A tryptophan sits in a loop beside two helices of barstar, the barnase inhibitor, here from Zymobacter. With the acidic and hydrophobic side chains on those helices, it forms the target site for a nanobody (VHH).

Target sequence: MQIPIDGQQIHSFDDFFQQCATALGDEVTWCHDLDGLHELLVTGLPKATTLVWASAATSRAALGDEQYLELVDVLENAVHVQRRFGWAGAFAYQLA

Starting nanobody: QVQLQESGGGLVQAGGSLRLSCTYSGQTSSIFILGWFRQAPGKERETVATIFRSSGRTQYADAVKGRFTISRDNAKDTVYLEMNSLKPEDTAVYYCASAARGLPGEGAYNWGQGTQVTVSS

The predicted pose of the binder on its target:
Amino acid sequence: MQIPIDGQQIHSFDDFFQQCATALGDEVTWCHDLDGLHELLVTGLPKATTLVWASAATSRAALGDEQYLELVDVLENAVHVQRRFGWAGAFAYQLA
Amino acid sequence: QVQLQESGGGLVQAGGSLRLSCTYSGQTSSIFILGWFRQAPGKERETVATIFRSSGRTQYADAVKGRFTISRDNAKDTVYLEMNSLKPEDTAVYYCASAARGLPGEGAYNWGQGTQVTVSS
Repeated sequence: MQIPIDGQQIHSFDDFFQQCATALGDEVTWCHDLDGLHELLVTGLPKATTLVWASAATSRAALGDEQYLELVDVLENAVHVQRRFGWAGAFAYQLA
Repeated sequence: QVQLQESGGGLVQAGGSLRLSCTYSGQTSSIFILGWFRQAPGKERETVATIFRSSGRTQYADAVKGRFTISRDNAKDTVYLEMNSLKPEDTAVYYCASAARGLPGEGAYNWGQGTQVTVSS
């Protein structure tokens, strides 16, 4: 399955969380911060999922480097935890 | 770095119970998930249970659901695995592990030395 992120609409962490929630449904209402996002991506997904972040450079300009890199770090760490902790349902992401 | 030390392993009869403990120390502030893993002789390591440090949310392998419980005591920097209704197939070396955020590459993951659990029929 895919989580499409429209990077032109990302101006805050909350925008990112809302787009994830839209793709995944109302079950992710507990995702209110980076820790919640990380828990969702590591263990909350029922099947193999790819997050596709379109226009990520536009998001970076709007968020600033620090917040953008915090988000990317969460995505990258979720990929590595999935591989190391061996849970079903792979997670991957693409920056476009 | 994070150091992890398991204890509580041993020999137990089938149907019995055992509680594993794992203490973690060192640079623990970035730890966000803790887990128990096991490896039987000649088999690949498998995930048994995980717990998120902050939320306390847990996950279990299907083979242990309803029999094993993972918990943590953040005040003691300790994670537990309570194992009930043990079966011979649960025989393995059990490892405690942690994952940290904000560290590069393999430095984000730390593993204990393991504790042997043997379940006799």

Every structure here is computed rather than measured, and every effect on binding is a judgement drawn from the predicted interface. Numbering runs sequentially along each chain, without an antibody scheme. Each round mutates the best nanobody so far, called the baseline.

## Round 1

Problem: Is F32Q/I33W/G35V/F52K a favourable change for binding barstar?

Solution: No, it is predicted to be unfavourable, and the baseline stays. In the starting nanobody, Phe32 rests against barstar's His38 and Val81, Ile33 meets its Phe85, and Gly35 grazes that same ring. In CDR2, Phe52 covers the target's Glu39, Val42 and Thr43. The variant cannot be placed reliably. Disrupted hydrophobic packing is a plausible cause, but no single mutation can be blamed.

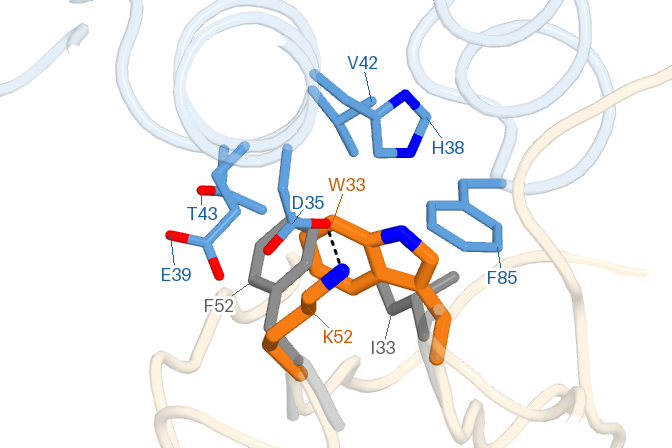
I33W and F52K beside barstar's Asp35, His38, Glu39, Val42, Thr43 and Phe85, with old side chains gray, new ones orange and target residues blue. The close-ups each come from a single predicted structure, whose polar contacts are dashed; some don't hold up in repeat predictions, and the text doesn't count them.

## Round 2

Problem: Is A100S likely to make the nanobody stickier toward barstar?

Solution: No, predicted binding is about the same, so the mutation is set aside. Ala100 in CDR3 only brushes the target's Asn77. Serine makes a backbone hydrogen bond to it, and the nanobody's Arg57 settles against barstar's Glu39, but these gains seem to add little.

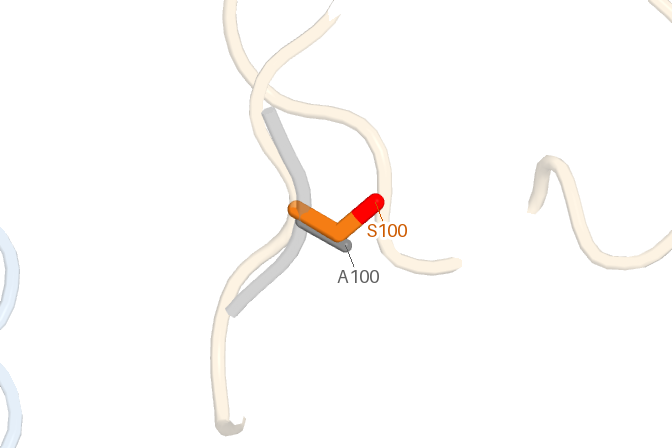
A100S, with no target residue near enough to draw.

## Round 3

Problem: Does the S54K variant bind less or more avidly than the baseline?

Solution: More avidly, by prediction, and it becomes the baseline. Ser54 in CDR2 has no steady partner, whereas lysine forms salt bridges with barstar's Asp33 and Asp35 and lies against the latter. Its length and positive charge probably let it use an acidic patch beyond serine's reach.

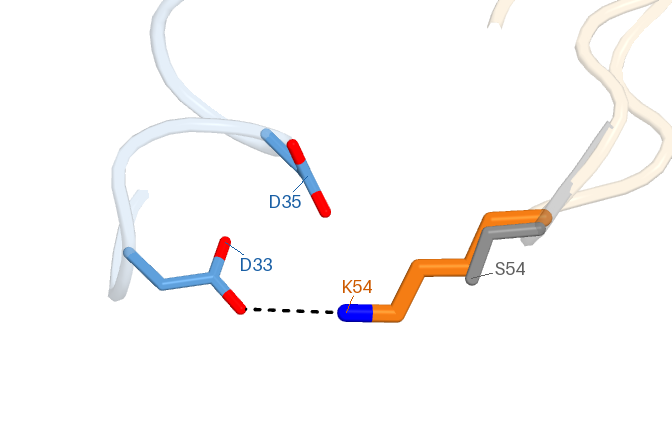
S54K with barstar's Asp33 and Asp35.

## Round 4

Problem: Does F52E favour binding?

Solution: No, the prediction is unfavourable, and Phe52 stays. Its ring covers barstar's Glu39, Val42 and Thr43, and with glutamate there, no dependable binding arrangement emerges. The swap likely removes useful packing while bringing a negative charge toward the target's Glu39.

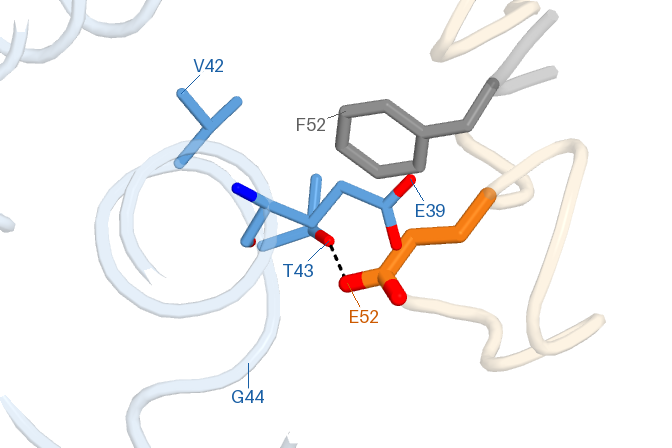
F52E with barstar's Glu39, Val42, Thr43 and Gly44.

## Round 5

Problem: Is F32L/F52Y/A100S/E106S likely to make the nanobody stickier?

Solution: Yes, it is predicted to be stickier, and all four mutations carry forward. Tyr52 keeps the old ring's contacts and adds packing and a hydrogen bond with barstar's His38. Leu32 still touches that histidine but gives up the target's Asn77 and Val81. In CDR3, position 100 still only skims barstar and position 106 has no steady contact before or after. The tyrosine hydroxyl is an attractive explanation, though this round does not isolate it.

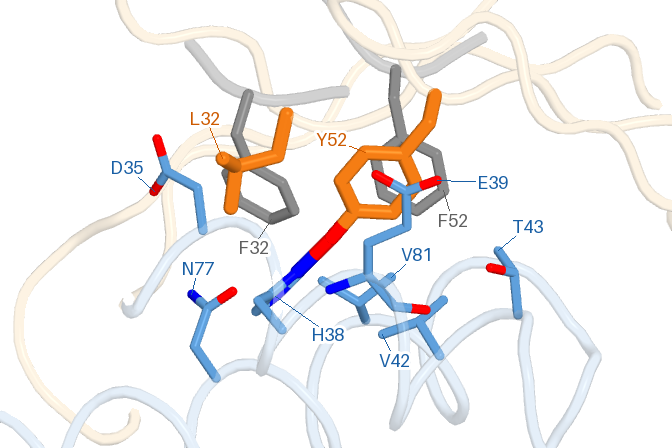
F52Y and F32L with barstar's Asp35, His38, Glu39, Val42, Thr43, Asn77 and Val81.

## Round 6

Problem: Does I33T/Y52E/P104L/G105N bind less or more avidly than the baseline?

Solution: Less avidly in the model, so it is dropped. Glu52 loses tyrosine's contacts with barstar's His38 and Val42 and puts a like charge beside its Glu39, which also loses its salt bridge to the nanobody's Arg57. Thr33 still meets the target's Phe85, and neither new CDR3 residue makes steady contact. Repulsion at position 52 would agree with round 4, although the other mutations may contribute.

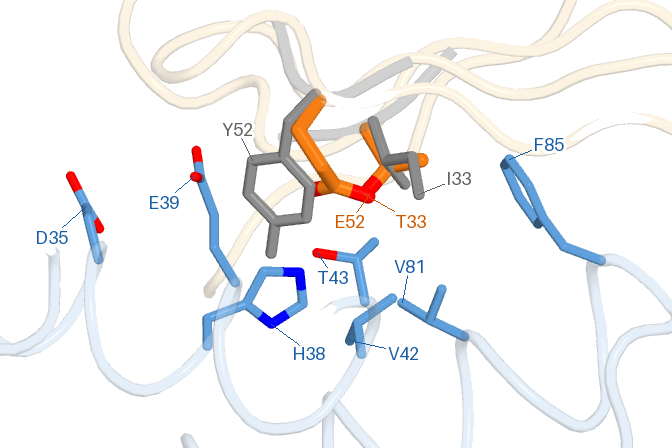
Y52E and I33T with barstar's Asp35, His38, Glu39, Val42, Thr43, Val81 and Phe85.

## Round 7

Problem: Is T50P/Y109L a favourable change?

Solution: Yes, it is predicted to be highly favourable, and both mutations join the baseline. Pro50 trades threonine's hydrogen bond to barstar's Trp87 for packing against both that ring and Phe85. Leu109 keeps the target's Arg84 and Phe85 while releasing His80 and Val81. The nanobody's Ile33 and Tyr52 now reach the tryptophan as its Thr47 lets go. A better nonpolar fit around the two rings may explain the gain, which belongs to the pair.

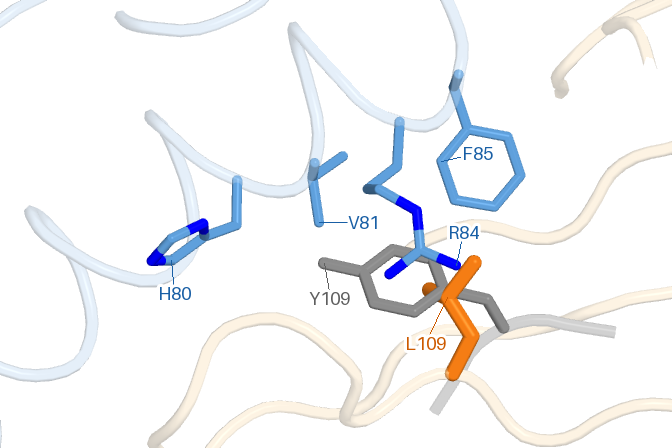
Y109L with barstar's His80, Val81, Arg84 and Phe85.

## Round 8

Problem: Would L32F make the nanobody stickier?

Solution: No, computed binding is essentially unchanged, and leucine stays. Phenylalanine keeps the contacts with barstar's Asp35 and His38 and adds Asn77. Elsewhere, the nanobody's Lys54 gains a salt bridge to the target's Asp33, while contacts with barstar's Trp87 and Ala88 are lost. The changes may simply cancel.

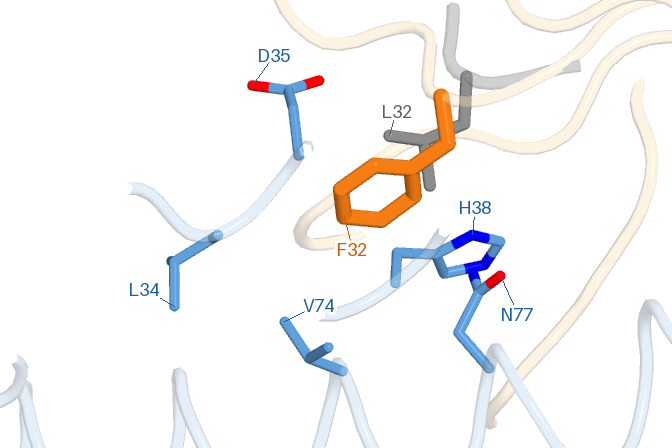
L32F with barstar's Leu34, Asp35, His38, Val74 and Asn77.

## Round 9

Problem: Does the Q59V variant bind less or more avidly than the baseline?

Solution: Far less avidly, the prediction says, so glutamine remains. Gln59 in CDR2 lies against barstar's Trp87 and hydrogen-bonds to the backbone of its Ala88. Valine retains only the packing, and the nanobody's Arg57 also leaves the tryptophan. A short, branched side chain apparently cannot replace glutamine's reach and polar tip.

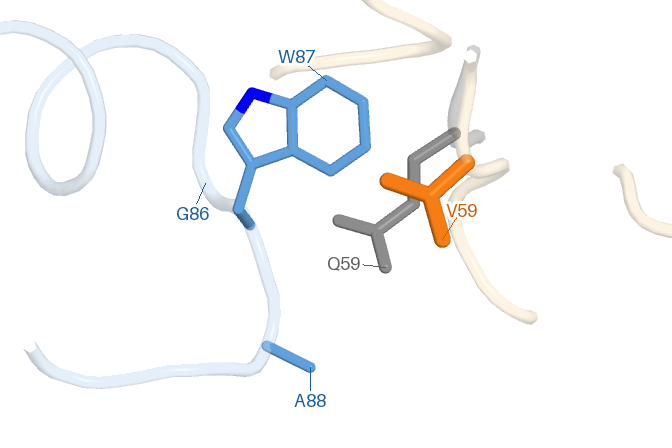
Q59V with barstar's Gly86, Trp87 and Ala88.

## Round 10

Problem: Is G105P favourable for binding?

Solution: Yes, it is modelled as favourable and is kept. Neither residue touches barstar steadily, and the nanobody's Gln59 loses its hydrogen bond to the target's Ala88, so contacts do not explain the gain. Proline may stiffen CDR3 in a useful shape.

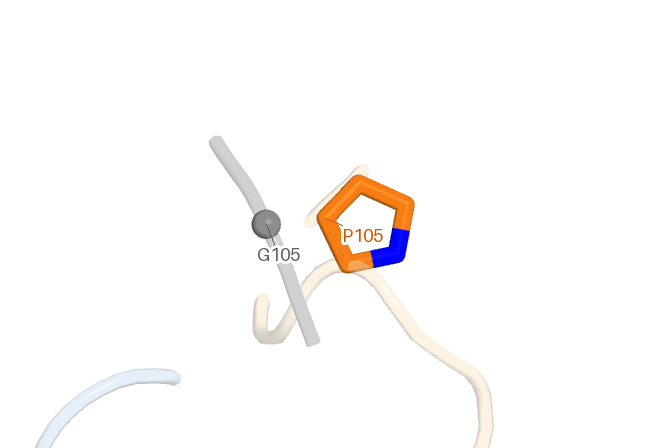
G105P, with no target residue close enough to show.

## Round 11

Problem: Is L32H likely to make the nanobody stickier?

Solution: No, it is expected to be less sticky and is discarded. Histidine replaces leucine's packing against barstar's Asp35 and His38 with a hydrogen bond to Asp35. The nanobody's Tyr52 and Lys54 also lose packing with the target's Val42 and Asp35, respectively. Nonpolar contact seems more valuable here than the new hydrogen bonds.

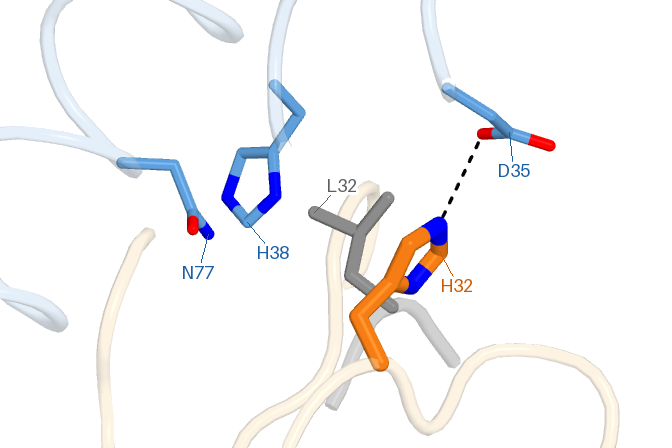
L32H with barstar's Asp35, His38 and Asn77.

## Round 12

Problem: Does Y52L bind less or more avidly than the baseline?

Solution: Far less avidly, by prediction, and tyrosine stays. Leucine still meets barstar's Glu39, Thr43 and Trp87 but loses His38 and Val42. The salt bridges from the nanobody's Lys54 and Arg57 disappear too. The aromatic ring probably both spans this helix and helps position its charged neighbours.

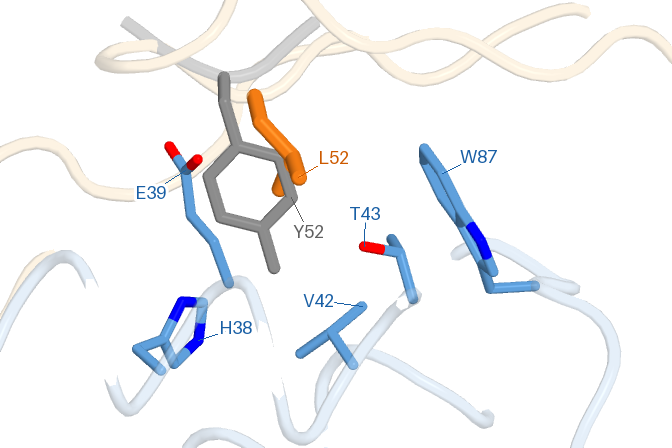
Y52L with barstar's His38, Glu39, Val42, Thr43 and Trp87.

## Round 13

Problem: Is R101G a favourable change?

Solution: No, it is computed to be strongly unfavourable, and the baseline holds. Arg101 in CDR3 lies along barstar's Leu34 and Val74 and forms a salt bridge with its Asp35. Glycine merely grazes the target's Asn77. Losing both the long hydrocarbon stem and the charged tip likely accounts for the drop.

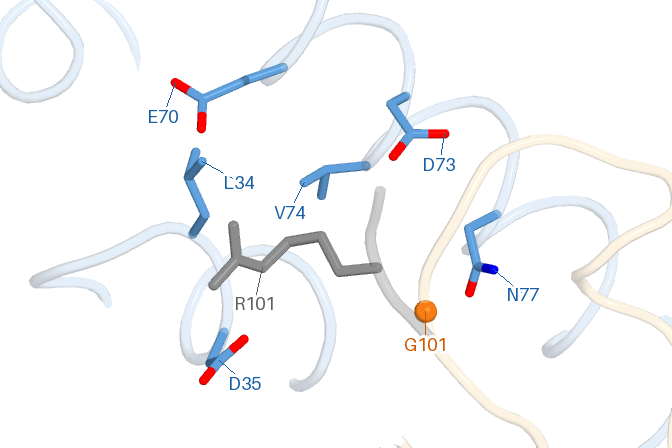
R101G with barstar's Leu34, Asp35, Glu70, Asp73, Val74 and Asn77.

## Round 14

Problem: Would S106L make the nanobody stickier?

Solution: No, it is predicted to be much less sticky, so serine remains. In the current baseline, Ser106 hydrogen-bonds to barstar's Asp73 and nestles against its Glu76 and Asn77. Leucine keeps only the contact with Glu76. This polar surface appears to suit a small hydrogen-bond donor better than a bulky hydrophobic group.

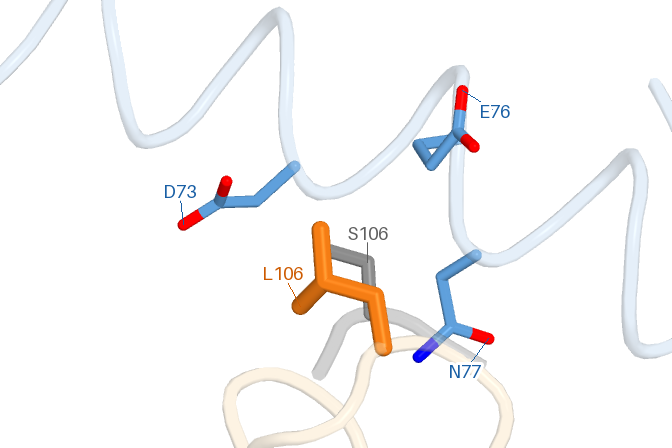
S106L with barstar's Asp73, Glu76 and Asn77.

## Round 15

Problem: Does G35L/K54T/T58Y/R101H bind less or more avidly than the baseline?

Solution: Far less avidly in the model, and none of the mutations is kept. The variant has no trustworthy placement on barstar. It removes Lys54 and Arg101, both salt-bridge partners of the target's Asp35, and enlarges the nanobody's Gly35 and Thr58, which only skim barstar's Phe85 and Trp87. Lost charge pairing, crowding or both could be responsible.

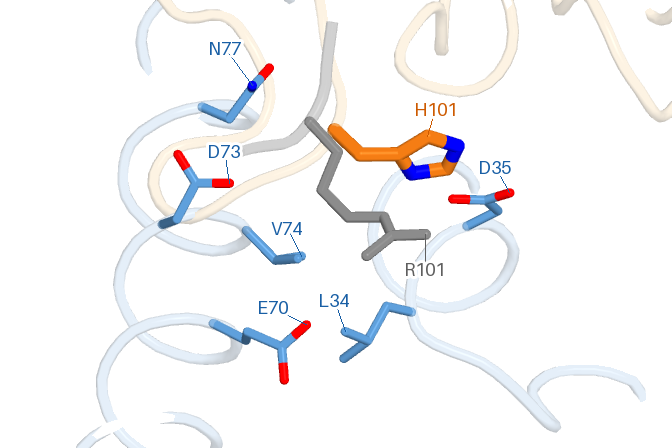
R101H, with the variant laid onto the earlier design's pose, beside barstar's Leu34, Asp35, Glu70, Asp73, Val74 and Asn77.

## Round 16

Problem: Does L32F/S55E favour binding?

Solution: No, the prediction is strongly unfavourable, and the pair is dropped. Ser55 hydrogen-bonds to barstar's Glu39, whereas glutamate presses against that like charge. Phe32 exchanges the target's Asp35 for Val81, and the nanobody's Tyr52 loses its hold on barstar's His38. Since L32F alone is neutral on an earlier baseline, S55E is the likelier cause.

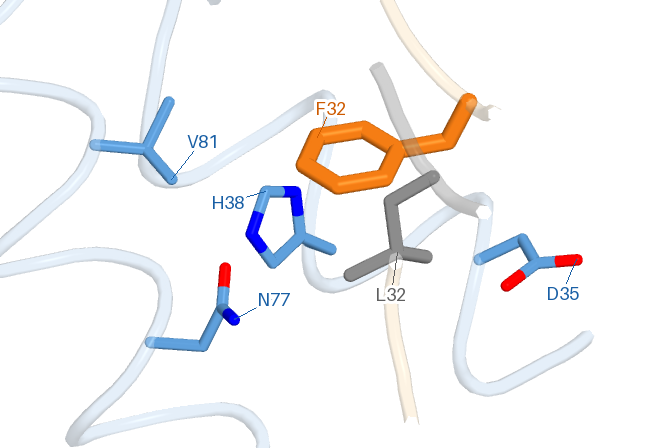
L32F with barstar's Asp35, His38, Asn77 and Val81.

## Round 17

Problem: Is S106D likely to make the nanobody stickier?

Solution: No, it is expected to be less sticky, and serine stays. Aspartate gives up barstar's Asp73, Glu76 and Asn77 for a backbone hydrogen bond to its Arg84. The nanobody's Lys54 and Arg101 also lose some packing. The target's two acidic residues probably push the new carboxylate away.

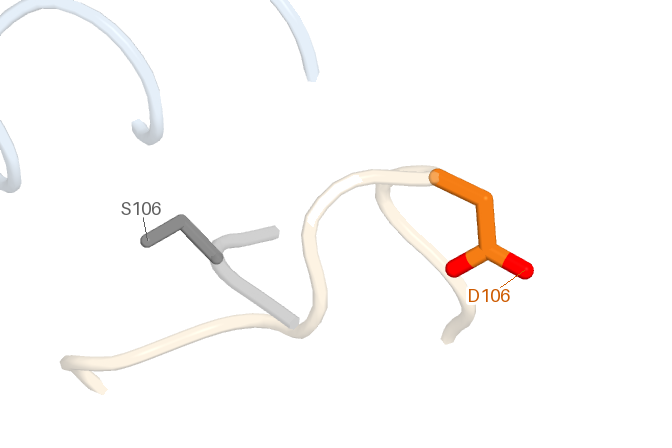
S106D, with the old binder laid onto the new pose and no target residue near enough to draw.

## What barstar wants from a binder

The best design is the baseline from round 10, carrying F32L/T50P/F52Y/S54K/A100S/G105P/E106S/Y109L. It is predicted to bind far better than the starting nanobody, and its interface is modelled with confidence.

Final sequence: QVQLQESGGGLVQAGGSLRLSCTYSGQTSSILILGWFRQAPGKERETVAPIYRKSGRTQYADAVKGRFTISRDNAKDTVYLEMNSLKPEDTAVYYCASASRGLPPSGALNWGQGTQVTVSS

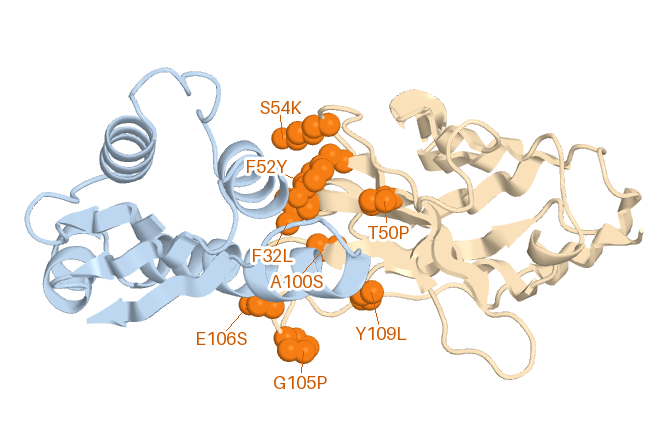
The whole final complex, with barstar pale blue, the nanobody pale orange and side chains that differ from the start as orange spheres.

The predictions favour positive charge facing barstar's acids: the nanobody's Lys54 and Arg101 pair with the target's Asp35, while Arg57 and the small, polar Ser55 of CDR2 engage the target's Glu39. Beside them, they favour an aromatic ring at nanobody position 52, where tyrosine spans barstar's His38 to Trp87, and a nonpolar leucine or phenylalanine at position 32.

Around barstar's Phe85 and Trp87, the preferred design offers hydrophobic packing from Ile33, Phe37, Pro50 and Leu109, along with the long, polar Gln59. In CDR3, the predictions favour proline at 105 and a small hydroxyl at 106 facing the target's Asp73.

They disfavour acidic side chains at nanobody positions 52 and 106, and probably 55, as well as histidine at 32, leucine at 52 or 106, valine at 59 and removal of the Arg101 side chain.